# Fitting a nanobody to a moth pheromone-binding protein

A tryptophan sits on one helix of pheromone-binding protein 2 from *Epiphyas postvittana*, in a hydrophobic patch flanked by acidic loops. That patch was the target for the nanobody edited here. The structures and the effects on binding all came from computation, and nothing was measured at the bench.

Target sequence: SQDVVKDMSLNFRKGLDACKKELNLPDTINSDFNRFWNDDHVVTNRDTGCAIMCLSSKLELVSDTGLHHGNTLEYAKQHGADDTVAQQIVDLLHSCAQAVPDLEDPCLKVLEWAKCFKAEIHKLNWAPSAEVMAAEMLAEV

Starting nanobody: QLQLVESGGGLVQAGGSMRLSCAASRNIVGYYMGWHRQAPGKQRELVAKISFGGTDYADSVKGRFTISRDNTKNTVYLQMNSLKVEDTAVYYCAAIRFFGKSPYWGQGTQVTVSS

Structure prediction before any mutation:
Amino acid sequence: SQDVVKDMSLNFRKGLDACKKELNLPDTINSDFNRFWNDDHVVTNRDTGCAIMCLSSKLELVSDTGLHHGNTLEYAKQHGADDTVAQQIVDLLHSCAQAVPDLEDPCLKVLEWAKCFKAEIHKLNWAPSAEVMAAEMLAEV
Amino acid sequence: QLQLVESGGGLVQAGGSMRLSCAASRNIVGYYMGWHRQAPGKQRELVAKISFGGTDYADSVKGRFTISRDNTKNTVYLQMNSLKVEDTAVYYCAAIRFFGKSPYWGQGTQVTVSS
Repeated sequence: SQDVVKDMSLNFRKGLDACKKELNLPDTINSDFNRFWNDDHVVTNRDTGCAIMCLSSKLELVSDTGLHHGNTLEYAKQHGADDTVAQQIVDLLHSCAQAVPDLEDPCLKVLEWAKCFKAEIHKLNWAPSAEVMAAEMLAEV
Repeated sequence: QLQLVESGGGLVQAGGSMRLSCAASRNIVGYYMGWHRQAPGKQRELVAKISFGGTDYADSVKGRFTISRDNTKNTVYLQMNSLKVEDTAVYYCAAIRFFGKSPYWGQGTQVTVSS
């Protein structure tokens, strides 16, 4: 569901300034979050991986024991997912976590996790368009 | 390979305070950091852990111990206040990678609390 993924993404990034300050990350990563769902955008910046991990952890979606199933399911539901869509999103996050290479660098590992999820969401045709994401980000002021 | 080196242990009287440090060989952003301890004849147990989502403590140390991290120094600290004899143990620093299976461990530092 495109609206669910859109709303989750807009909420997910709300903590970005806090994570950038805590991790001393440059504003240059903003474009990776702005363009994340763009079909032709490839995220390679390690700093973006560190920020995604920070955001995921602050939302209590991940911990030292892995992806928190219940919290992630509820997060999807809070953004409009019914039981079926929420379960599909959580299942994709789990399967991507299992598929991620065992990279030593955890921020690069997070990037691989995020890229897997992006690809799976595109296969479902649930990725919000670049135009929709740009419009929503302007409306947030 | 991530390497962890603990320091700051030693002998302290009951009621006293001590601060342990864990220096990491690389950037600790993206690792779940924690302290564990092992008393003689006991199993190693979690004492405290820290991530971006917050801190968590074993019930036996809540209110007395504080975990913190300094990402610019790649160092994690354990401030131990109101120490008790039962806090006597080897304290180990641990790091778990995002979606990692096994922790990286330091060599440990001895803490001995005398009455």

Numbering runs sequentially along each chain, without an antibody scheme. At the start, the binder's CDR3 loop laid Phe98 and Phe99 against that tryptophan, target Trp113. Binder Lys49 and Arg97 formed salt bridges with target Asp64 and Asp102, respectively. Each round was built on, and compared with, the best sequence so far, called the working design.

## CDR1 and the hydrophobic patch

Round 1 made p.Val29Ile in CDR1, which was predicted to leave binding about the same. Isoleucine is one carbon larger than valine, but it rested against the same target residues, Leu23 and Cys50. The edit was not kept.

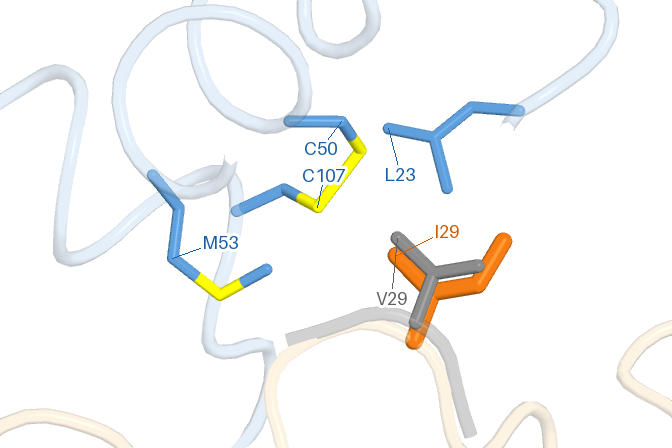
The p.Val29Ile edit, with the old side chain gray, the new one orange, and target Leu23, Cys50, Met53 and Cys107 blue. The close-ups each come from a single predicted structure, whose polar contacts are dashed; the text goes by what most predictions agree on, which may be fewer bonds.

In round 2, p.Arg26Ser in CDR1 also made no real difference to predicted binding. The arginine had only grazed target Glu104, so there was probably little to lose when serine made no lasting contact. Arginine stayed.

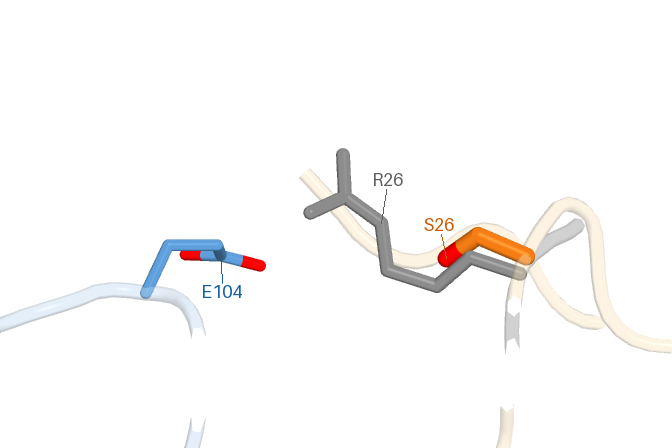
The p.Arg26Ser edit beside target Glu104.

Round 3 combined p.Val29Ile with p.Phe98Leu in CDR3, and the pair was predicted to strengthen binding greatly. Phenylalanine had pressed against target Met53, Val62, Val110 and Trp113, whereas leucine settled against Val62, Gly66 and Val110. Nearby, binder Ile96 reached target Asp64 and binder Arg97 reached target Pro106.

Since p.Val29Ile alone had changed little, leucine was the likelier cause. Its smaller, branched side chain may have let the loop seat better. Both edits entered the working design.

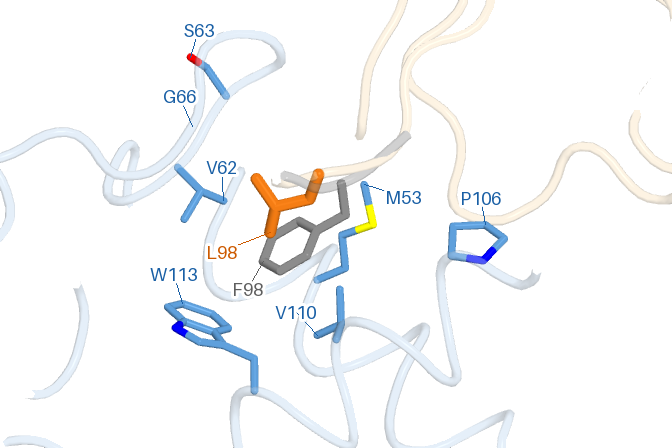
The p.Phe98Leu edit among target Met53, Val62, Gly66, Val110 and Trp113.

## CDR2 and its surroundings

Round 4 tried p.Lys49Asn in CDR2, which was predicted to weaken binding. The lysine's salt bridge to target Asp64 gave way to a glancing contact, as might be expected of a shorter, uncharged side chain. Lysine was retained.

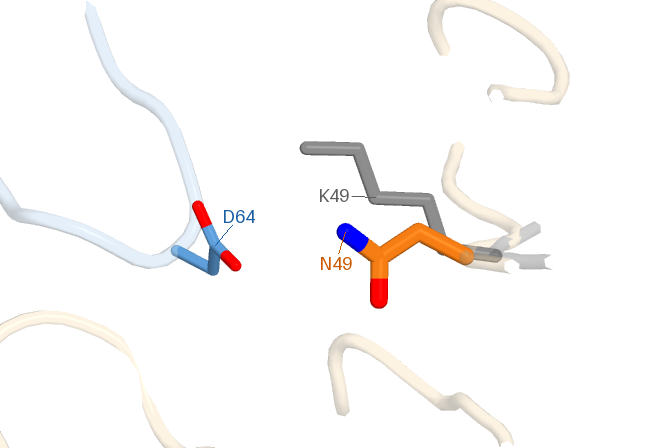
The p.Lys49Asn edit facing target Asp64.

Round 5 brought p.Gly53Asn in CDR2 together with p.Ser102Asn and p.Tyr104Arg in CDR3, and the result was expected to be a slightly stronger binder. Glycine's backbone had hydrogen-bonded to target Glu22, while the new Asn53 bonded to the backbone of target Ser57 and Val62. Binder Arg104 replaced a hydrogen bond to target Glu104 with a salt bridge, and binder position 102 stayed clear of the target. All three edits were carried forward, though their contributions could not be separated.

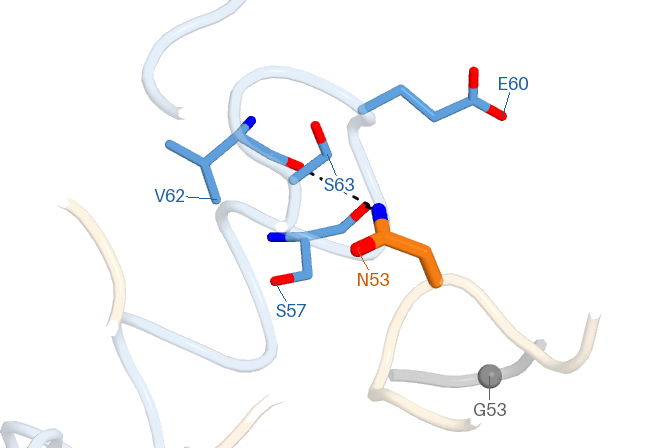
The p.Gly53Asn edit near target Ser57 and Val62, with the old binder laid onto the new pose.

With p.Met33Asn in CDR1, round 6 was predicted to diminish binding. Neither side chain had a stable contact with the target, so any effect was presumably indirect. Binder Ile29 lost touch with target Leu23, but other contacts formed, leaving no clear explanation. The edit was dropped.

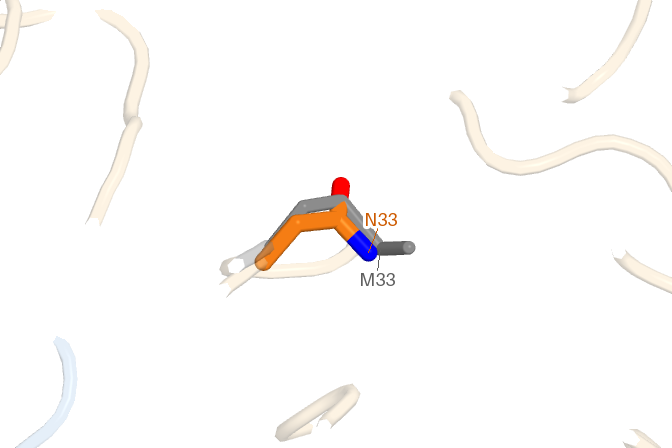
The p.Met33Asn edit, with no target residue close enough to draw.

## The acidic loops

Round 7 reversed a charge with p.Lys49Glu and was expected to give a much weaker binder. In place of the salt bridge, a negative side chain now sat beside the negative target Asp64. Removing the positive charge had hurt and reversing it hurt more, which suggested that the charge pairing itself mattered. Lysine again stayed.

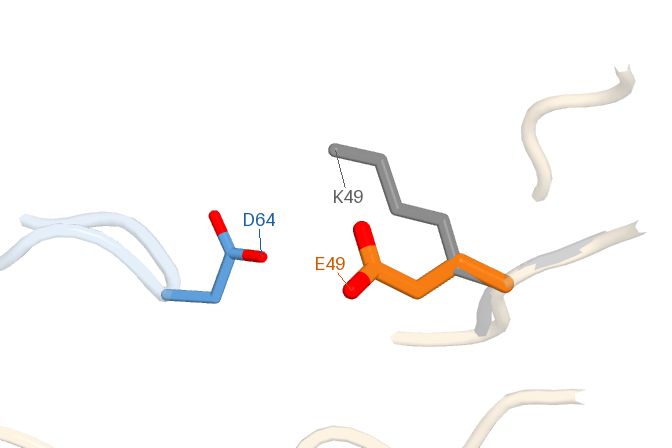
The p.Lys49Glu edit next to target Asp64.

In round 8, p.Arg97Asn in CDR3 was predicted to weaken binding sharply. In the working design, this arginine formed salt bridges with target Asp102 and Glu104. Asparagine still hydrogen-bonded to that loop's backbone, and it removed a positive charge from beside target Lys109. The lost salt bridges apparently counted for much more, and arginine was kept.

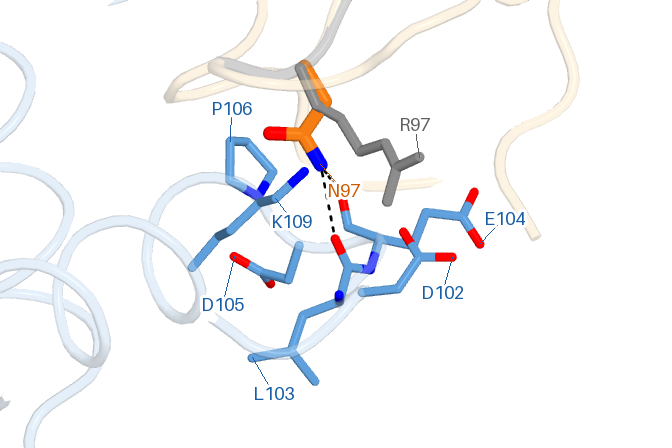
The p.Arg97Asn edit beside target Asp102, Leu103, Glu104 and Lys109.

Round 9 made the same swap further along CDR3, p.Arg104Asn, and predicted binding held roughly steady. The salt bridge to target Glu104 disappeared, while binder Leu98 picked up contacts with target Val110 and Trp113. Either that packing compensated or this salt bridge was worth little. The working design was unchanged.

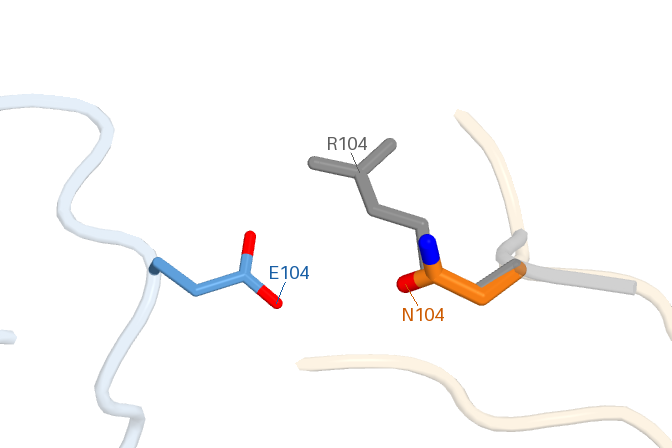
The p.Arg104Asn edit near target Glu104.

## Across the three binding loops

Round 10 joined p.Tyr31His, p.Phe52Tyr and p.Arg97Gly, one in each CDR, and was predicted to diminish binding severely. Previously, binder Tyr31 had leaned on target Pro106, and binder Phe52 had covered target Leu23, Met53, Cys54 and Ser57. The variant could not be placed reliably on the target, so its contacts were unknown. Losing Arg97 was a plausible cause, given round 8, but the other edits may have contributed. None was kept.

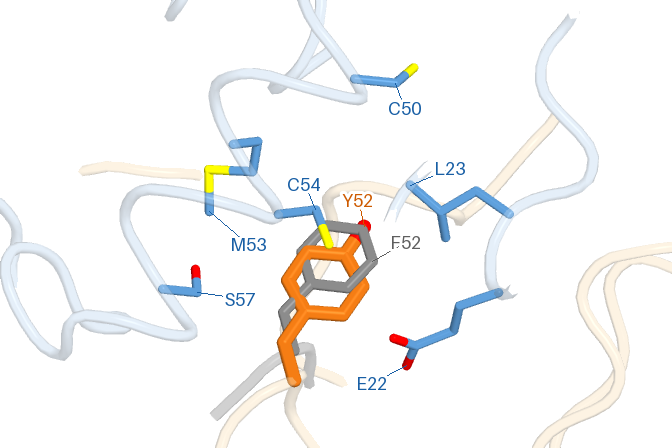
The p.Phe52Tyr edit with target Leu23, Met53, Cys54 and Ser57.

Round 11 restored three starting residues through p.Asn53Gly, p.Leu98Phe and p.Arg104Tyr, giving what was expected to be a far weaker binder. Glycine gave up the hydrogen bonds to target Ser57 and Val62, and tyrosine traded the salt bridge to target Glu104 for a hydrogen bond. Phenylalanine reached target Val110 and Trp113 but lost Gly66. The result fitted the idea that leucine suited this patch better, without isolating it, and the set was discarded.

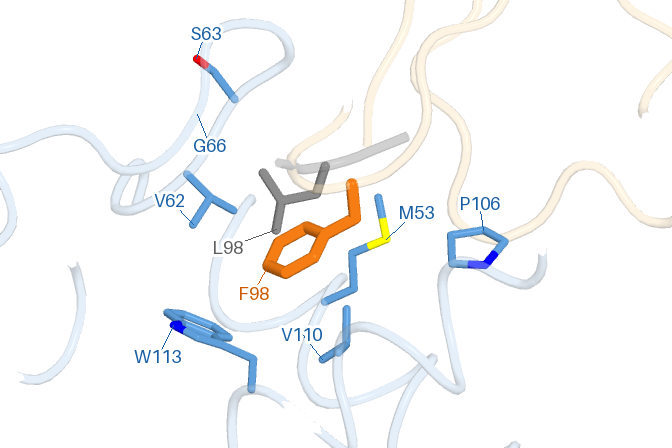
The p.Leu98Phe edit among target Met53, Val62, Val110 and Trp113.

In round 12, p.Asn53Gly and p.Leu98Phe came with p.Gly100Ser in CDR3, and binding was again predicted to weaken greatly. Glycine lost the same hydrogen bonds, phenylalanine spread onto target Pro106, Val110 and Trp113, and serine only brushed target Asp64 and Lys109. Binder Arg104 was still present, so a large drop did not require its loss. These edits were also set aside.

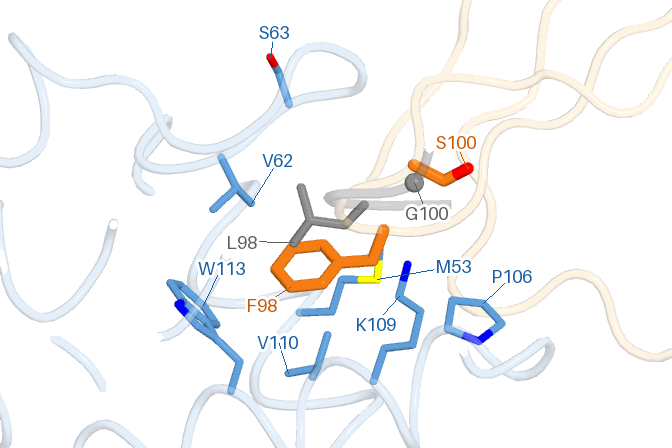
The p.Leu98Phe and p.Gly100Ser edits near target Pro106, Lys109, Val110 and Trp113.

## The margins of CDR1 and CDR3

Round 13 paired p.Met33Asn with p.Pro103Asp in CDR3, leaving predicted binding essentially unchanged. Neither position engaged the target before or after. Binder Ile29 again lost target Leu23, while binder Phe99 gained target Val100. The contacts did not clearly explain why the pair fared better than p.Met33Asn alone. Neither edit was adopted.

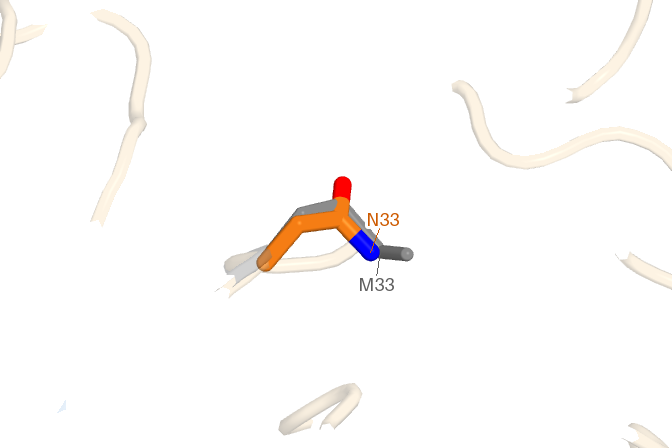
The p.Met33Asn edit, with no target residue within drawing range.

Round 14 tested p.Gly100Ser by itself, and it was predicted to boost binding slightly. Serine, like glycine, only skimmed target Lys109, and binder Phe99 lost its backbone hydrogen bond to that lysine. The contacts did not account for the gain, although replacing a flexible glycine may have steadied the loop. Ser100 joined the working design.

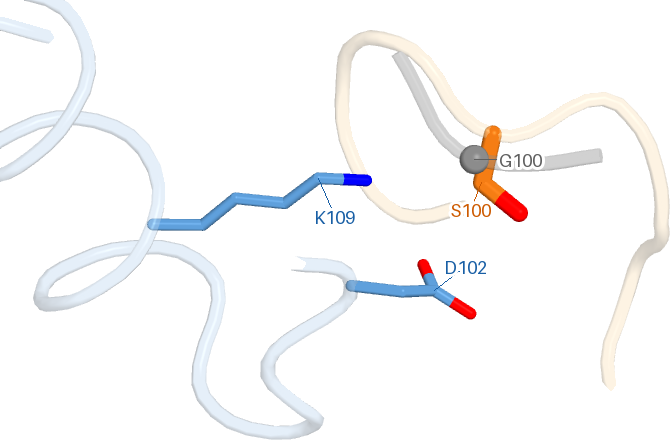
The p.Gly100Ser edit near target Asp102 and Lys109.

## Where CDR2 meets the end of a helix

Round 15 introduced p.Asn53Lys and p.Arg104His, which together were predicted to diminish binding. Lysine exchanged the hydrogen bonds to the backbone of target Ser57 and Val62 for a salt bridge with target Glu60. Histidine held target Glu104 by a hydrogen bond instead of a salt bridge. Because Arg104 had seemed dispensable in round 9, suspicion fell more on the lysine. Both edits were dropped.

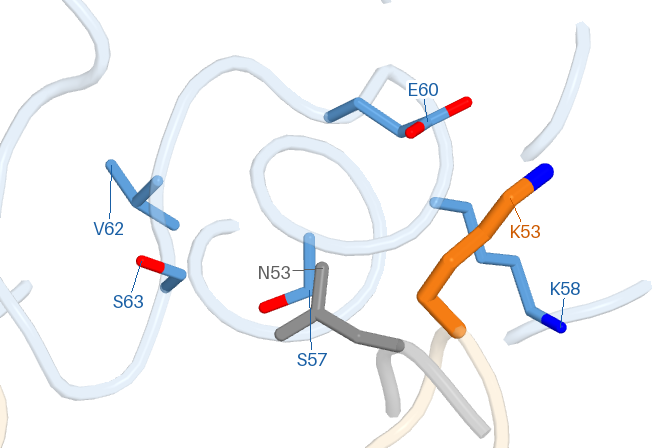
The p.Asn53Lys edit beside target Ser57, Glu60 and Val62.

The round 16 variant, carrying p.Asn53Gly and p.Asp56Glu in CDR2, was expected to be a weaker binder. Glycine kept only a faint touch on target Ser57, and neither acid at binder position 56 made steady contact. Losing the asparagine's hydrogen bonds was the simplest reading, though binder Arg26 also lost a salt bridge to target Asp105. The working design stood.

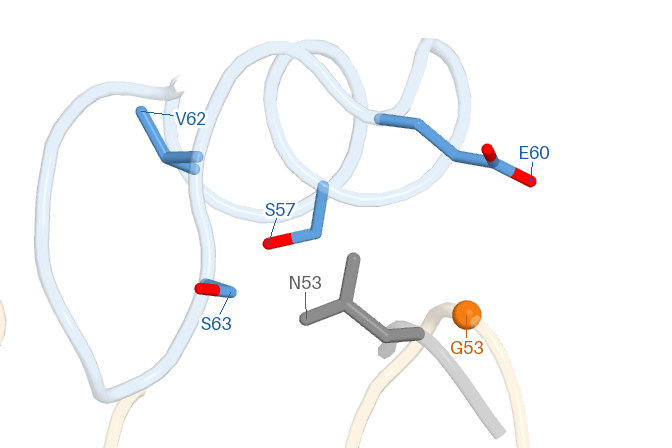
The p.Asn53Gly edit near target Ser57, Glu60, Val62 and Ser63.

Round 17 combined p.Asn53Arg, p.Leu98Phe and p.Arg104Tyr, a set predicted to weaken binding substantially. Arginine, like lysine before it, left the target backbone for a salt bridge with Glu60. Phenylalanine returned to target Val110 and Trp113, and tyrosine hydrogen-bonded to target Glu104. The set was rejected. Every variant restoring Phe98 had fallen far behind, though each had also lost binder Asn53.

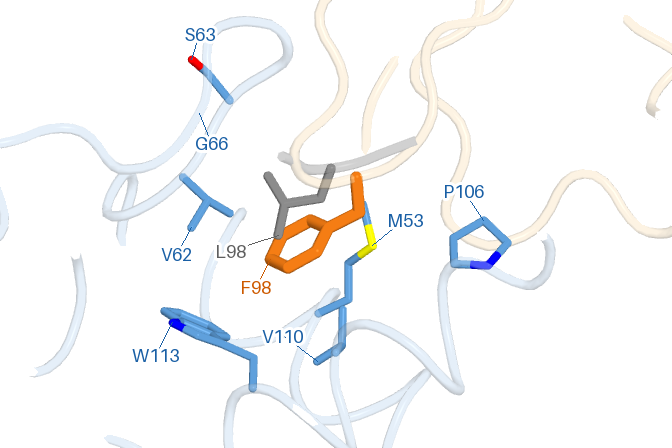
The p.Leu98Phe edit with target Met53, Val62, Gly66, Val110 and Trp113.

## CDR3 and the aromatic contacts

In round 18, p.Pro103Asp alone had no appreciable effect on predicted binding. Neither residue held on to the target. Elsewhere, binder Asn53 swapped a hydrogen bond to the backbone of target Val62 for one to Lys58, apparently at little cost. Proline stayed.

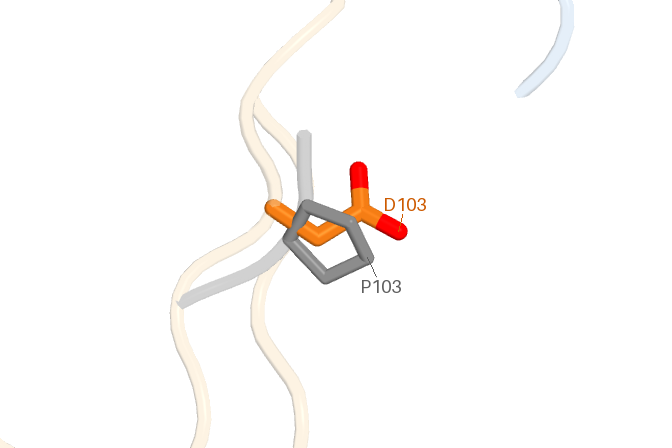
The p.Pro103Asp edit, with no target residue near enough to show.

Round 19 made p.Tyr31His and p.Tyr32Asn in CDR1 with p.Phe99Trp in CDR3, and the outcome was expected to be a much weaker binder. Histidine lost the tyrosine's hydrogen bonds to target Glu104 and bonded to target Arg46 instead. Asparagine gave up the packing against target Met53 and Ser63 and scarcely reached Asp64. Tryptophan kept target Trp113 and spread along the loop around Asp64, but lost Leu67. Either lost tyrosine contacts or added bulk could have been responsible, and none of the edits was kept.

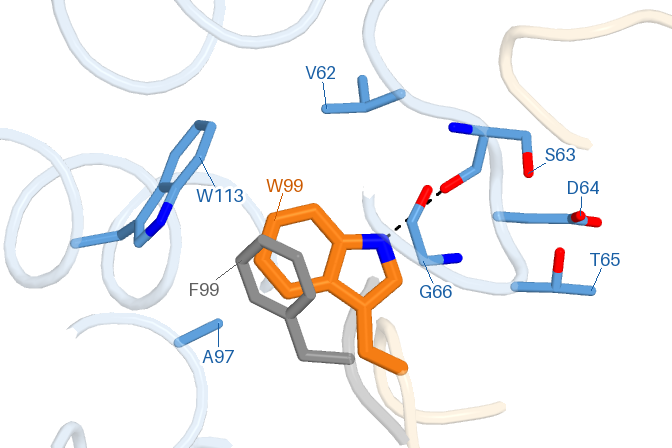
The p.Phe99Trp edit among target Val62, Ser63, Asp64, Ala97 and Trp113.

## The whole interface

The best design was the one from round 14, carrying p.Val29Ile, p.Gly53Asn, p.Phe98Leu, p.Gly100Ser, p.Ser102Asn and p.Tyr104Arg. It was predicted to bind far more strongly than the starting nanobody, and its interface was modelled with confidence.

Final nanobody: QLQLVESGGGLVQAGGSMRLSCAASRNIIGYYMGWHRQAPGKQRELVAKISFNGTDYADSVKGRFTISRDNTKNTVYLQMNSLKVEDTAVYYCAAIRLFSKNPRWGQGTQVTVSS

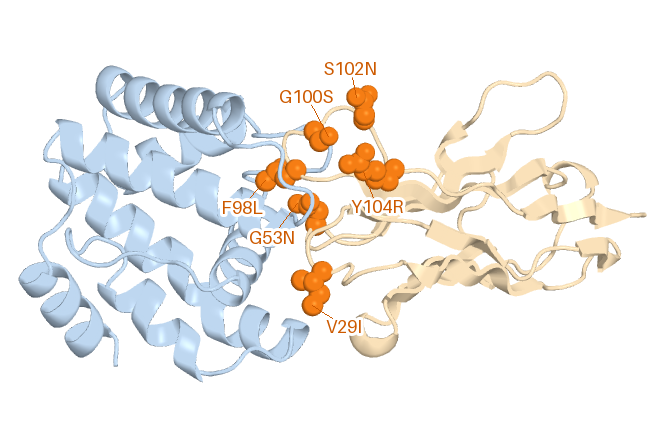
The final complex, with the target pale blue, the binder pale orange and the side chains that differ from the start as orange spheres.

The predictions favored a hydrophobic center flanked by well-placed positive charges. The clearest evidence was for binder Lys49 opposite target Asp64 and binder Arg97 opposite the loop bearing target Asp102. The charge at binder position 104 appeared optional.

In the center, they favored a compact leucine at binder position 98, next to Phe99 resting on target Trp113. They also leaned toward asparagine at binder position 53, where it could hydrogen-bond to the target backbone, and slightly toward serine at 100. Binder Tyr31, Tyr32 and Phe52 supplied aromatic packing, although these and Phe99 were only ever changed alongside other residues.

The predictions argued against neutralizing Lys49 or Arg97, placing an acid beside target Asp64, or returning phenylalanine to binder position 98. On this surface, a side chain that touched more of the target did not necessarily make a stronger predicted binder.